# Substitutions in a nanobody designed against tagatose-bisphosphate aldolase

Target, tagatose-bisphosphate aldolase from Bacillota (possibly a single domain): MKRENDGERTMWKWFRKKRITDGEIELILSGTSKDPDPEGWGNTFLYDILELKTGKIIGRCDLRLGNTKTLYIGGNIGYTVYVPYRGKHTAAKACKLLFDVARGFGVKQLIITCNPDNLASYRTCELAGCTLKEIVPVPLDHELYLQGDRYKAIFIKNLVESTD

Starting nanobody: QVKLQESGGGLVQPGESLTLSCAVSVRSLRIKVMGWYRQAPGKQREMVASILDNGSAFYLDSVKGRFTVSRDNTKNTVKLQMNSLKPEDTAIYYCNALWFRGSDGYEYWGQGTQVTVSS

Predicted structure:
């Protein structure tokens, strides 16, 4: 009978209780879901963004685990910073924390997307250390096309250091 | 343009129940996440419950088993059933709606409804 399962369960519980913070903001889990469509939005973790200095919730972000065509256009990360708290690069800081969370799940690459003319989101991707891969049309059958989006800038963040 | 309107708050005794309801006045907008936050006097706002468009729900630990969140995607309404209320549940409860367009998020808040549980 294997003894490793008990050790793995203990490590998993400890890992899930770890604070997600850079000392300025902290991500507090506020929602989870699993998309039953294998080509859909994957497993989602939704967070409140807490500003540690003030104790206020100043925005929200999510991490969507999966590697689907839906997520290529929609992104693996979503974020918003409430209007009074903008201008402090909070979204980029939240992205960097989500990169660490994703590494803990063994994820090798994340995608962040924005409309090409959304200059604030474009800058967030650059500050988070993402690289623009391409600008593509939104497919006609994608949920975002139905919501009015026509093009997406696709930013890539590699989470695994290349040794070759 | 987008408005969230809460209802169902009030004054109750410990152990009693309330149902909060919130309607989002939008046409053709698919809301990804709806939920409830609360703020007690002198405290910061905290998440109470959230529910995604596929029905997946998430709860503050102190309300699990007592509160149930539900939504109607056709009407864009969210409800919070609050059972076994305690004085520490006294707060202003805010409805919240959030959606994403790719990585860009958009959100709306209601004006709040008071829930008071007398001691």
């Amino acid at each position: 009978m294997k003894r490793e399962n008990d050790g793995e369960r203990t490590m998993w519980k400890w890992f899930r209780k770890k604070r997600i913070t850079d000392g300025e903001i902290e991500l507090i889990l506020s929602g989870t879901s699993k998309d039953p469509d294998p080509e859909g939005w994957g497993n989602t973790f939704l967070y409140d963004i807490l500003e540690l200095k003030t104790g206020k919730i100043i925005g929200r972000c999510d991490l969507r685990l999966g590697n689907t065509k839906t997520l290529y256009i929609g992104g693996n990360i979503g974020y918003t910073v409430y209007v009074p708290y903008r201008g402090k690069h909070t979204a980029a800081k939240a992205c960097k924390l989500l990169f660490d969370v994703a590494r803990g799940f063994g994820v090798k690459q994340l995608i962040i997307t924005c409309n090409p003319d959304n200059l604030a989101s474009y800058r967030t991707c650059e500050l988070a250390g993402c690289t623009l891969k391409e600008i593509v049309p939104v497919p006609l059958d994608h949920e975002l096309y139905l919501q009015g989006d026509r093009y997406k800038a696709i930013f890539i963040k590699n989470l695994v250091e290349s040794t070759d | 343009q987008v408005k969230l309107q809460e209802s169902g708050g009030g004054l109750v005794q410990p152990g009693e129940s309330l149902t909060l309801s919130c309607a989002v006045s939008v046409r053709s907008l698919r809301i990804k996440v709806m939920g409830w936050y609360r703020q007690a006097p002198g405290k910061q706002r905290e998440m109470v419950a959230s529910i995604l468009d596929n029905g997946s729900a998430f709860y503050l630990d102190s309300v699990k088993g007592r509160f149930t969140v539900s939504r109607d995607n056709t009407k864009n309404t969210v409800k919070l059933q609050m059972n076994s209320l305690k004085p520490e549940d006294t707060a202003i409860y805010y409805c919240n709606a959030l959606w994403f367009r790719g990585s860009d998020g958009y959100e709306y808040w209601g004006q709040g409804t008071q829930v008071t549980v007398s001691s």

The site consists mostly of target strands. The binder's CDR2 lies along target residues 29–34, its framework meets target Asp48 and Ile57, and its CDR3 runs past target Arg60 to Tyr79, Thr113 and Asn118. Numbering is sequential along each chain and follows no antibody scheme. All structures and outcomes here are model predictions; none comes from experiment. Each step is compared with the parent sequence, the best design at that point.

## Step 1: Phe100Ile

Phe100Ile in CDR3 ranks far lower and is discarded. Phenylalanine rests against target Leu46, Asp62, Arg64, Gly78 and Tyr79, whereas the isoleucine variant cannot be placed reliably. A broad, flat ring probably covers this surface better than a branched side chain.

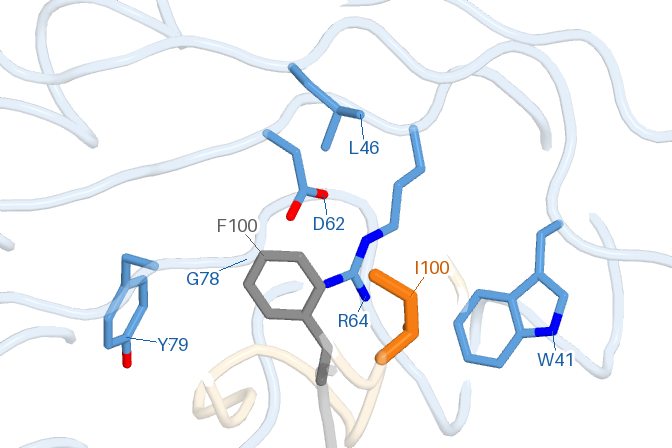
Phe100Ile near target Leu46, Asp62, Arg64 and Tyr79, with the old side chain gray, the new one orange and target residues blue. Each close-up shows one of several predicted models, with close polar atoms joined by dashes; some don't hold up in repeat predictions, and the text doesn't count them.

## Step 2: Leu98Trp

With Leu98Trp in CDR3, predicted affinity falls sharply, so leucine stays. Tryptophan keeps leucine's contact with target Arg60 and adds Thr80. Despite other gains, the binder loses Tyr37's packing against target Asp48 and Gln44's hydrogen bond to target Thr54, suggesting that the bulky ring shifts the framework.

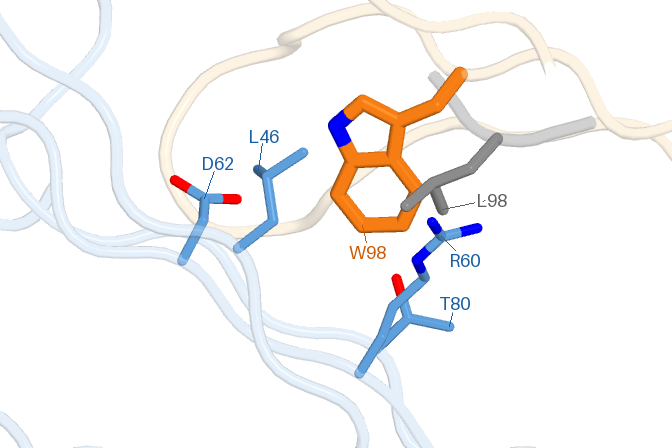
Leu98Trp beside target Arg60 and Thr80.

## Step 3: Trp99Tyr

Trp99Tyr in CDR3 ranks higher and enters the parent sequence. Both rings only graze target Gln147, so the contacts do not explain the gain.

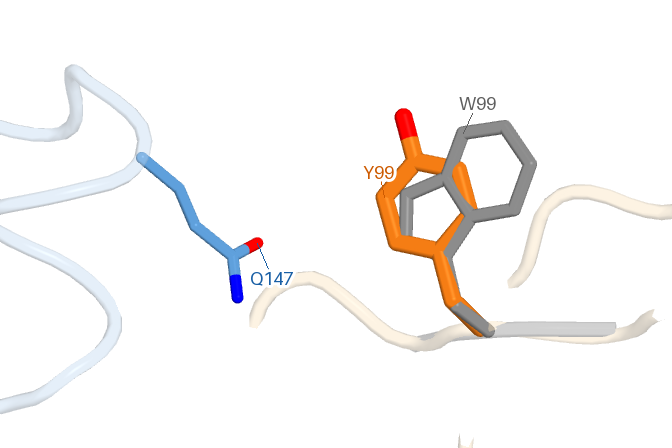
Trp99Tyr near target Gln147.

## Step 4: Ser50Ala and Gly102Phe

Together, Ser50Ala in CDR2 and Gly102Phe in CDR3 are expected to reduce affinity greatly, and neither is kept. In the parent, Ser50 hydrogen-bonds to the backbone of target Ser30, and the Gly102 backbone bonds to target Arg64. The variant has no dependable binding geometry. The missing hydroxyl, crowding in the loop, or both could be responsible.

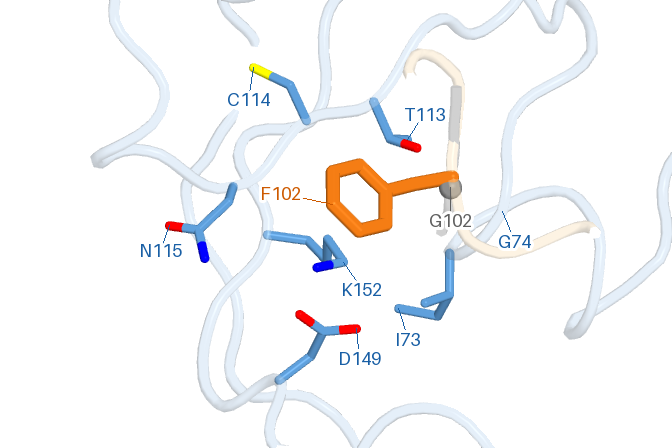
Gly102Phe near target Ile73, Gly74, Thr113 and Lys152.

## Step 5: Ser28Asn and Leu52Thr

Predicted affinity rises with Ser28Asn in CDR1 and Leu52Thr in CDR2, and both are carried forward. Ser28 has no stable target contact, while asparagine brushes target Gln147. Threonine sits against target Ser33 as leucine did, and its hydroxyl bonds to that serine in later models. Neither substitution can be credited alone.

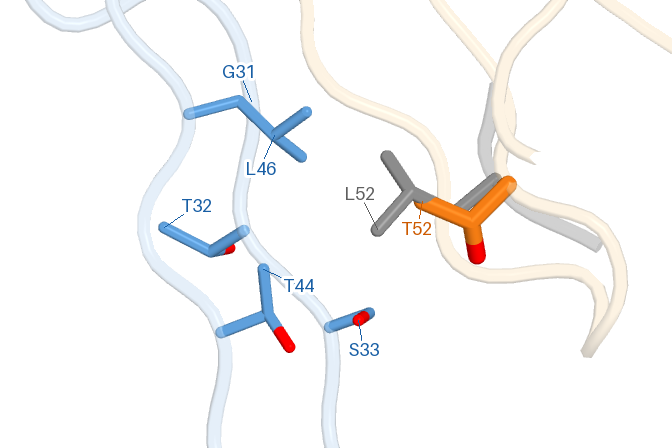
Leu52Thr beside target Thr32 and Ser33.

## Step 6: Glu107Lys

Glu107Lys in CDR3 ranks far lower and is rejected. In the current parent, glutamate forms a salt bridge with target Arg60. Lysine hydrogen-bonds to target Tyr82 but brings a positive charge close to the arginine, and binder Tyr37 loses its bond to that arginine. Repulsion is a likely cause.

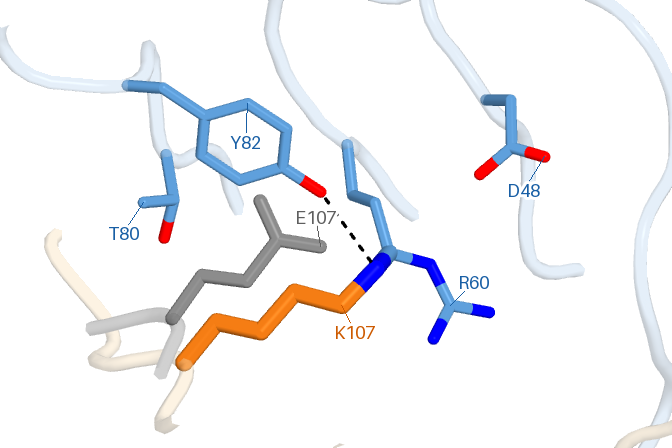
Glu107Lys near target Arg60 and Tyr82.

## Step 7: Phe100Ile and Asp104Arg

The CDR3 pair Phe100Ile and Asp104Arg ranks far below the parent sequence and is dropped. Isoleucine only skims target Leu46, Asp62 and Arg64, and arginine forfeits aspartate's hydrogen bonds to target Asn118 and Ser121. Because Phe100Ile alone already carries a large penalty, the arginine's share is unknown.

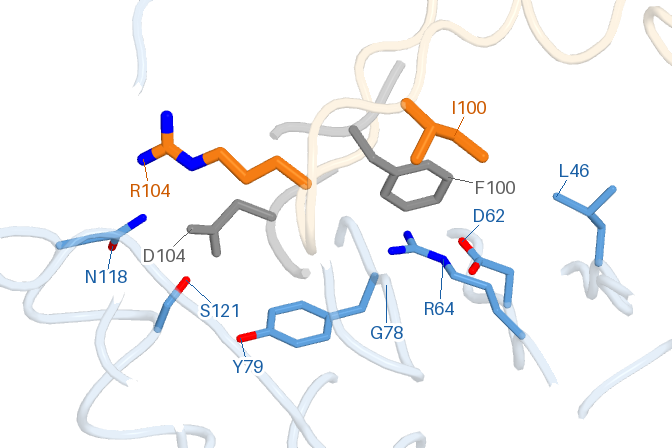
Phe100Ile and Asp104Arg with target Asp62, Arg64, Asn118 and Ser121.

## Step 8: Ser50Lys and Ser103Lys

Predicted affinity falls with Ser50Lys in CDR2 and Ser103Lys in CDR3, so both serines remain. Lys50 trades the bond to target Ser30 for a salt bridge with target Asp48 but approaches the like-charged target Arg60, while binder Tyr37 loses its hold on Asp48. Lys103 reaches target Ser121 but gives up serine's bonds to the target backbone at Ile77 and Thr113. Either change could account for the decline.

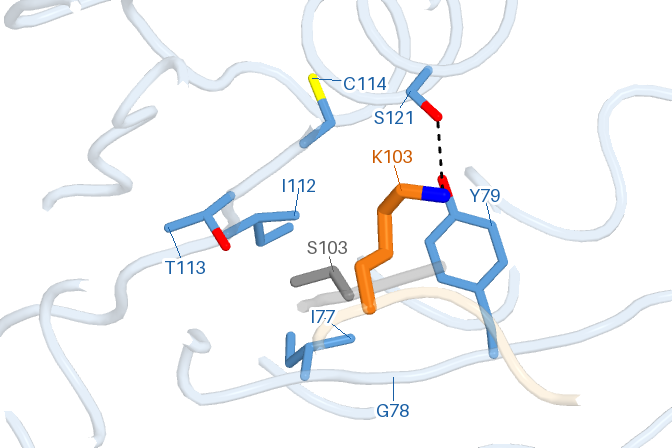
Ser103Lys among target Ile77, Tyr79, Thr113 and Ser121.

## Step 9: Asp104Asn

Asp104Asn in CDR3 leaves predicted affinity essentially unchanged and is not adopted. The amide preserves the hydrogen bonds to target Asn118 and Ser121, which suggests that these neutral partners do not require a negative charge.

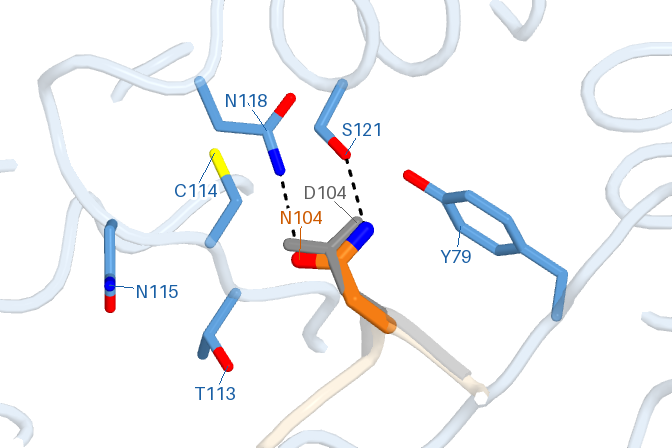
Asp104Asn beside target Asn118 and Ser121.

## Step 10: Glu107Gly

Glu107Gly in CDR3 is expected to enhance affinity and joins the parent sequence. The salt bridge with target Arg60 disappears, and glycine makes only glancing contact with target Thr80 and Tyr82. However, binder Asn96 gains a hydrogen bond to target Tyr82, and binder Ser103 gains a backbone bond to target Gly74. Glycine may let the loop settle more closely. The result also suggests that lysine's penalty comes from its charge or bulk, since the bridge is dispensable.

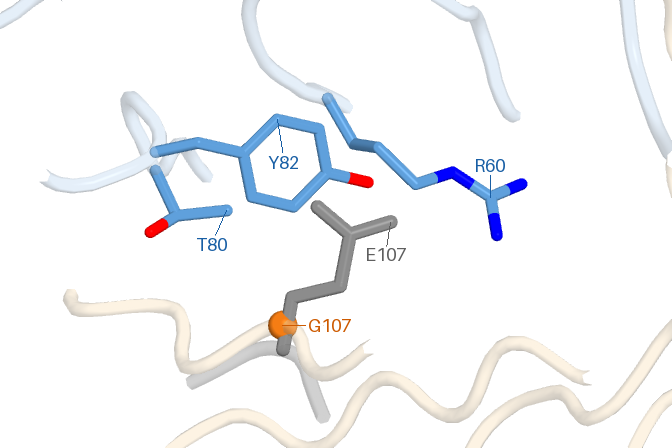
Glu107Gly near target Arg60, Thr80 and Tyr82.

## Step 11: Thr52Val

Thr52Val in CDR2 ranks about level with the parent, which keeps threonine. The similarly shaped valine still lies against target Ser33 but cannot hydrogen-bond to it, so that bond appears to contribute little.

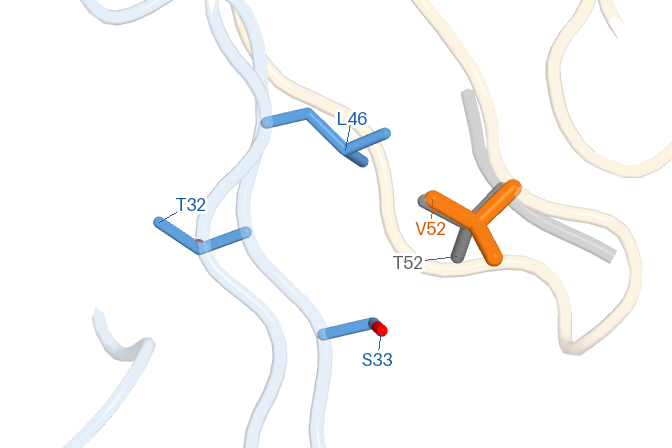
Thr52Val beside target Ser33.

## Step 12: Ser50Tyr

A steep fall in predicted affinity follows Ser50Tyr in CDR2, and it is set aside. The ring contacts target Ser30 without making serine's hydrogen bond to its backbone, and binder Phe58 loses contact with target Leu29. Every replacement tried here removes the short hydroxyl side chain, which seems to suit the close approach to this strand.

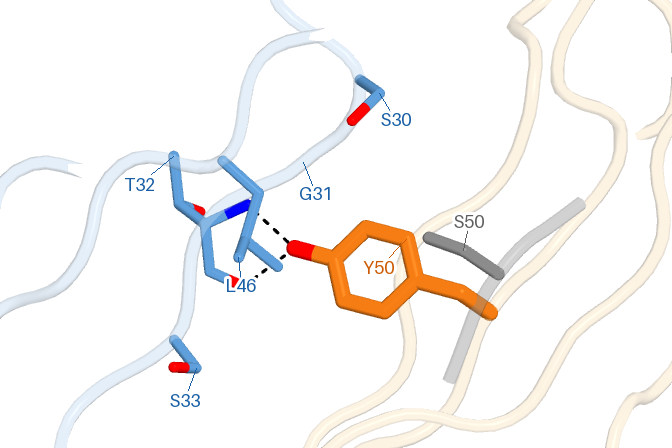
Ser50Tyr against target Ser30, Gly31 and Thr32.

## Step 13: Phe58Arg

Phe58Arg in CDR2 ranks lower, leaving the parent unchanged. Phenylalanine covers target Leu29, Ser30 and Gly31. Arginine adds a hydrogen bond to the Leu29 backbone but no longer covers Gly31. A flat ring probably fits better over the backbone that this glycine leaves exposed.

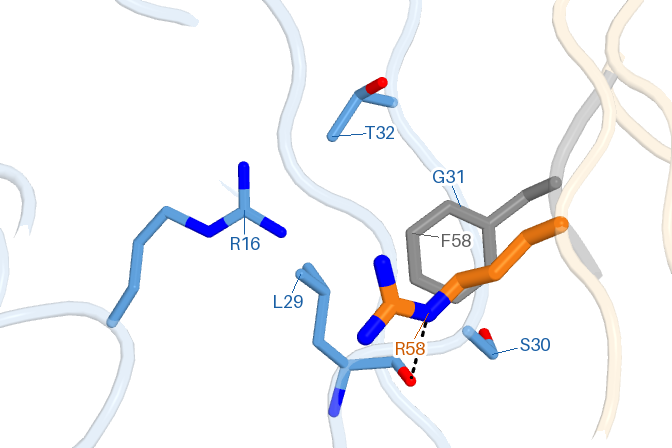
Phe58Arg over target Leu29, Ser30 and Gly31.

## Step 14: Ser103Thr and Tyr106Glu

Combining Ser103Thr and Tyr106Glu in CDR3 is expected to reduce affinity, and neither is retained. Threonine preserves most of serine's hydrogen bonds but loses the backbone-to-backbone bond and the packing with target Thr113. Position 106 only grazes target Thr80 with either residue. The extra methyl may disturb a snug fit, although the glutamate could also contribute.

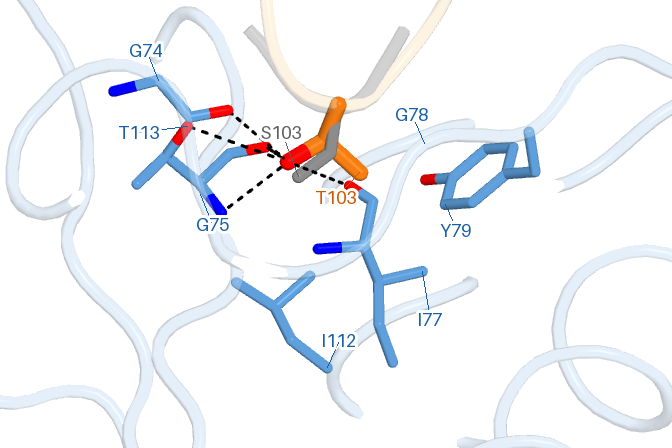
Ser103Thr among target Gly74, Ile77, Tyr79 and Thr113.

## Step 15: Asp104Gln

With Asp104Gln in CDR3, predicted affinity holds steady, and aspartate stays. Glutamine keeps the bond to target Ser121, exchanges target Asn118 for the Thr113 backbone and touches target Cys114. Binder Ser103 meanwhile loses its backbone-to-backbone bond with Thr113, so gains and losses may cancel.

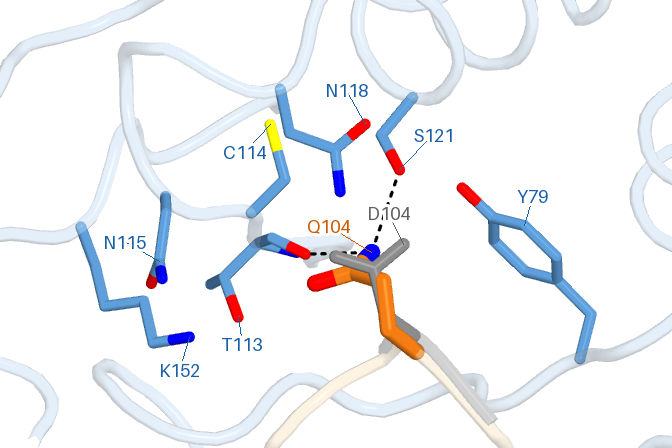
Asp104Gln near target Thr113, Cys114, Asn118 and Ser121.

## Final design

The best design carries Ser28Asn, Leu52Thr, Trp99Tyr and Glu107Gly. It ranks far higher than the starting nanobody, and its interface is modelled with confidence.

Final nanobody: QVKLQESGGGLVQPGESLTLSCAVSVRNLRIKVMGWYRQAPGKQREMVASITDNGSAFYLDSVKGRFTVSRDNTKNTVKLQMNSLKPEDTAIYYCNALYFRGSDGYGYWGQGTQVTVSS

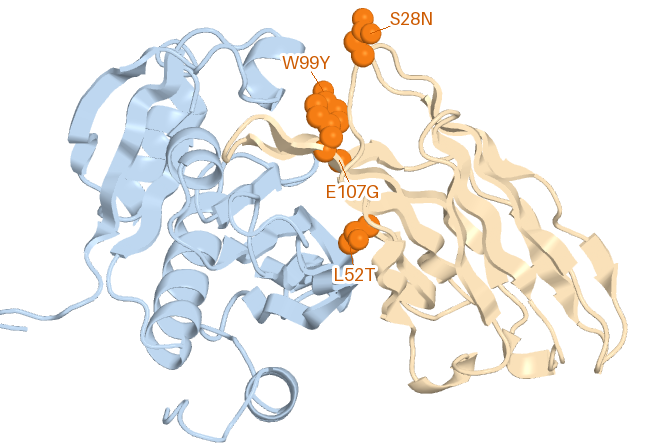
The final complex, with the target pale blue, the binder pale orange and side chains that differ from the start as orange spheres.

## What the predictions favor at this site

CDR3 carries much of the modelled interface. The predictions favor phenylalanine at binder position 100, over target Asp62 and Gly78, and leucine over tryptophan at 98. Gly102, Ser103 and Gly105 form a compact segment rich in backbone hydrogen bonds. Keeping 102 and 103 small looks prudent, although they are varied only in pairs with other positions. Position 104 accepts aspartate, asparagine or glutamine, each bonding to target Ser121. Tyrosine is preferred to tryptophan at 99, and glycine to either charged residue tried at 107.

In CDR2, the predictions favor serine at 50 and phenylalanine at 58 along target residues 29–31, with threonine or valine at 52. Binder Arg101 pairs with target Asp149 and binder Tyr37 with target Asp48, but neither is tested by substitution.

The changes to avoid are added bulk at 50 or 98, loss of the rings at 58 or 100, and positive charge near target Arg60. A new contact is a poor guide by itself, since several lower-ranking variants gain one while disrupting others.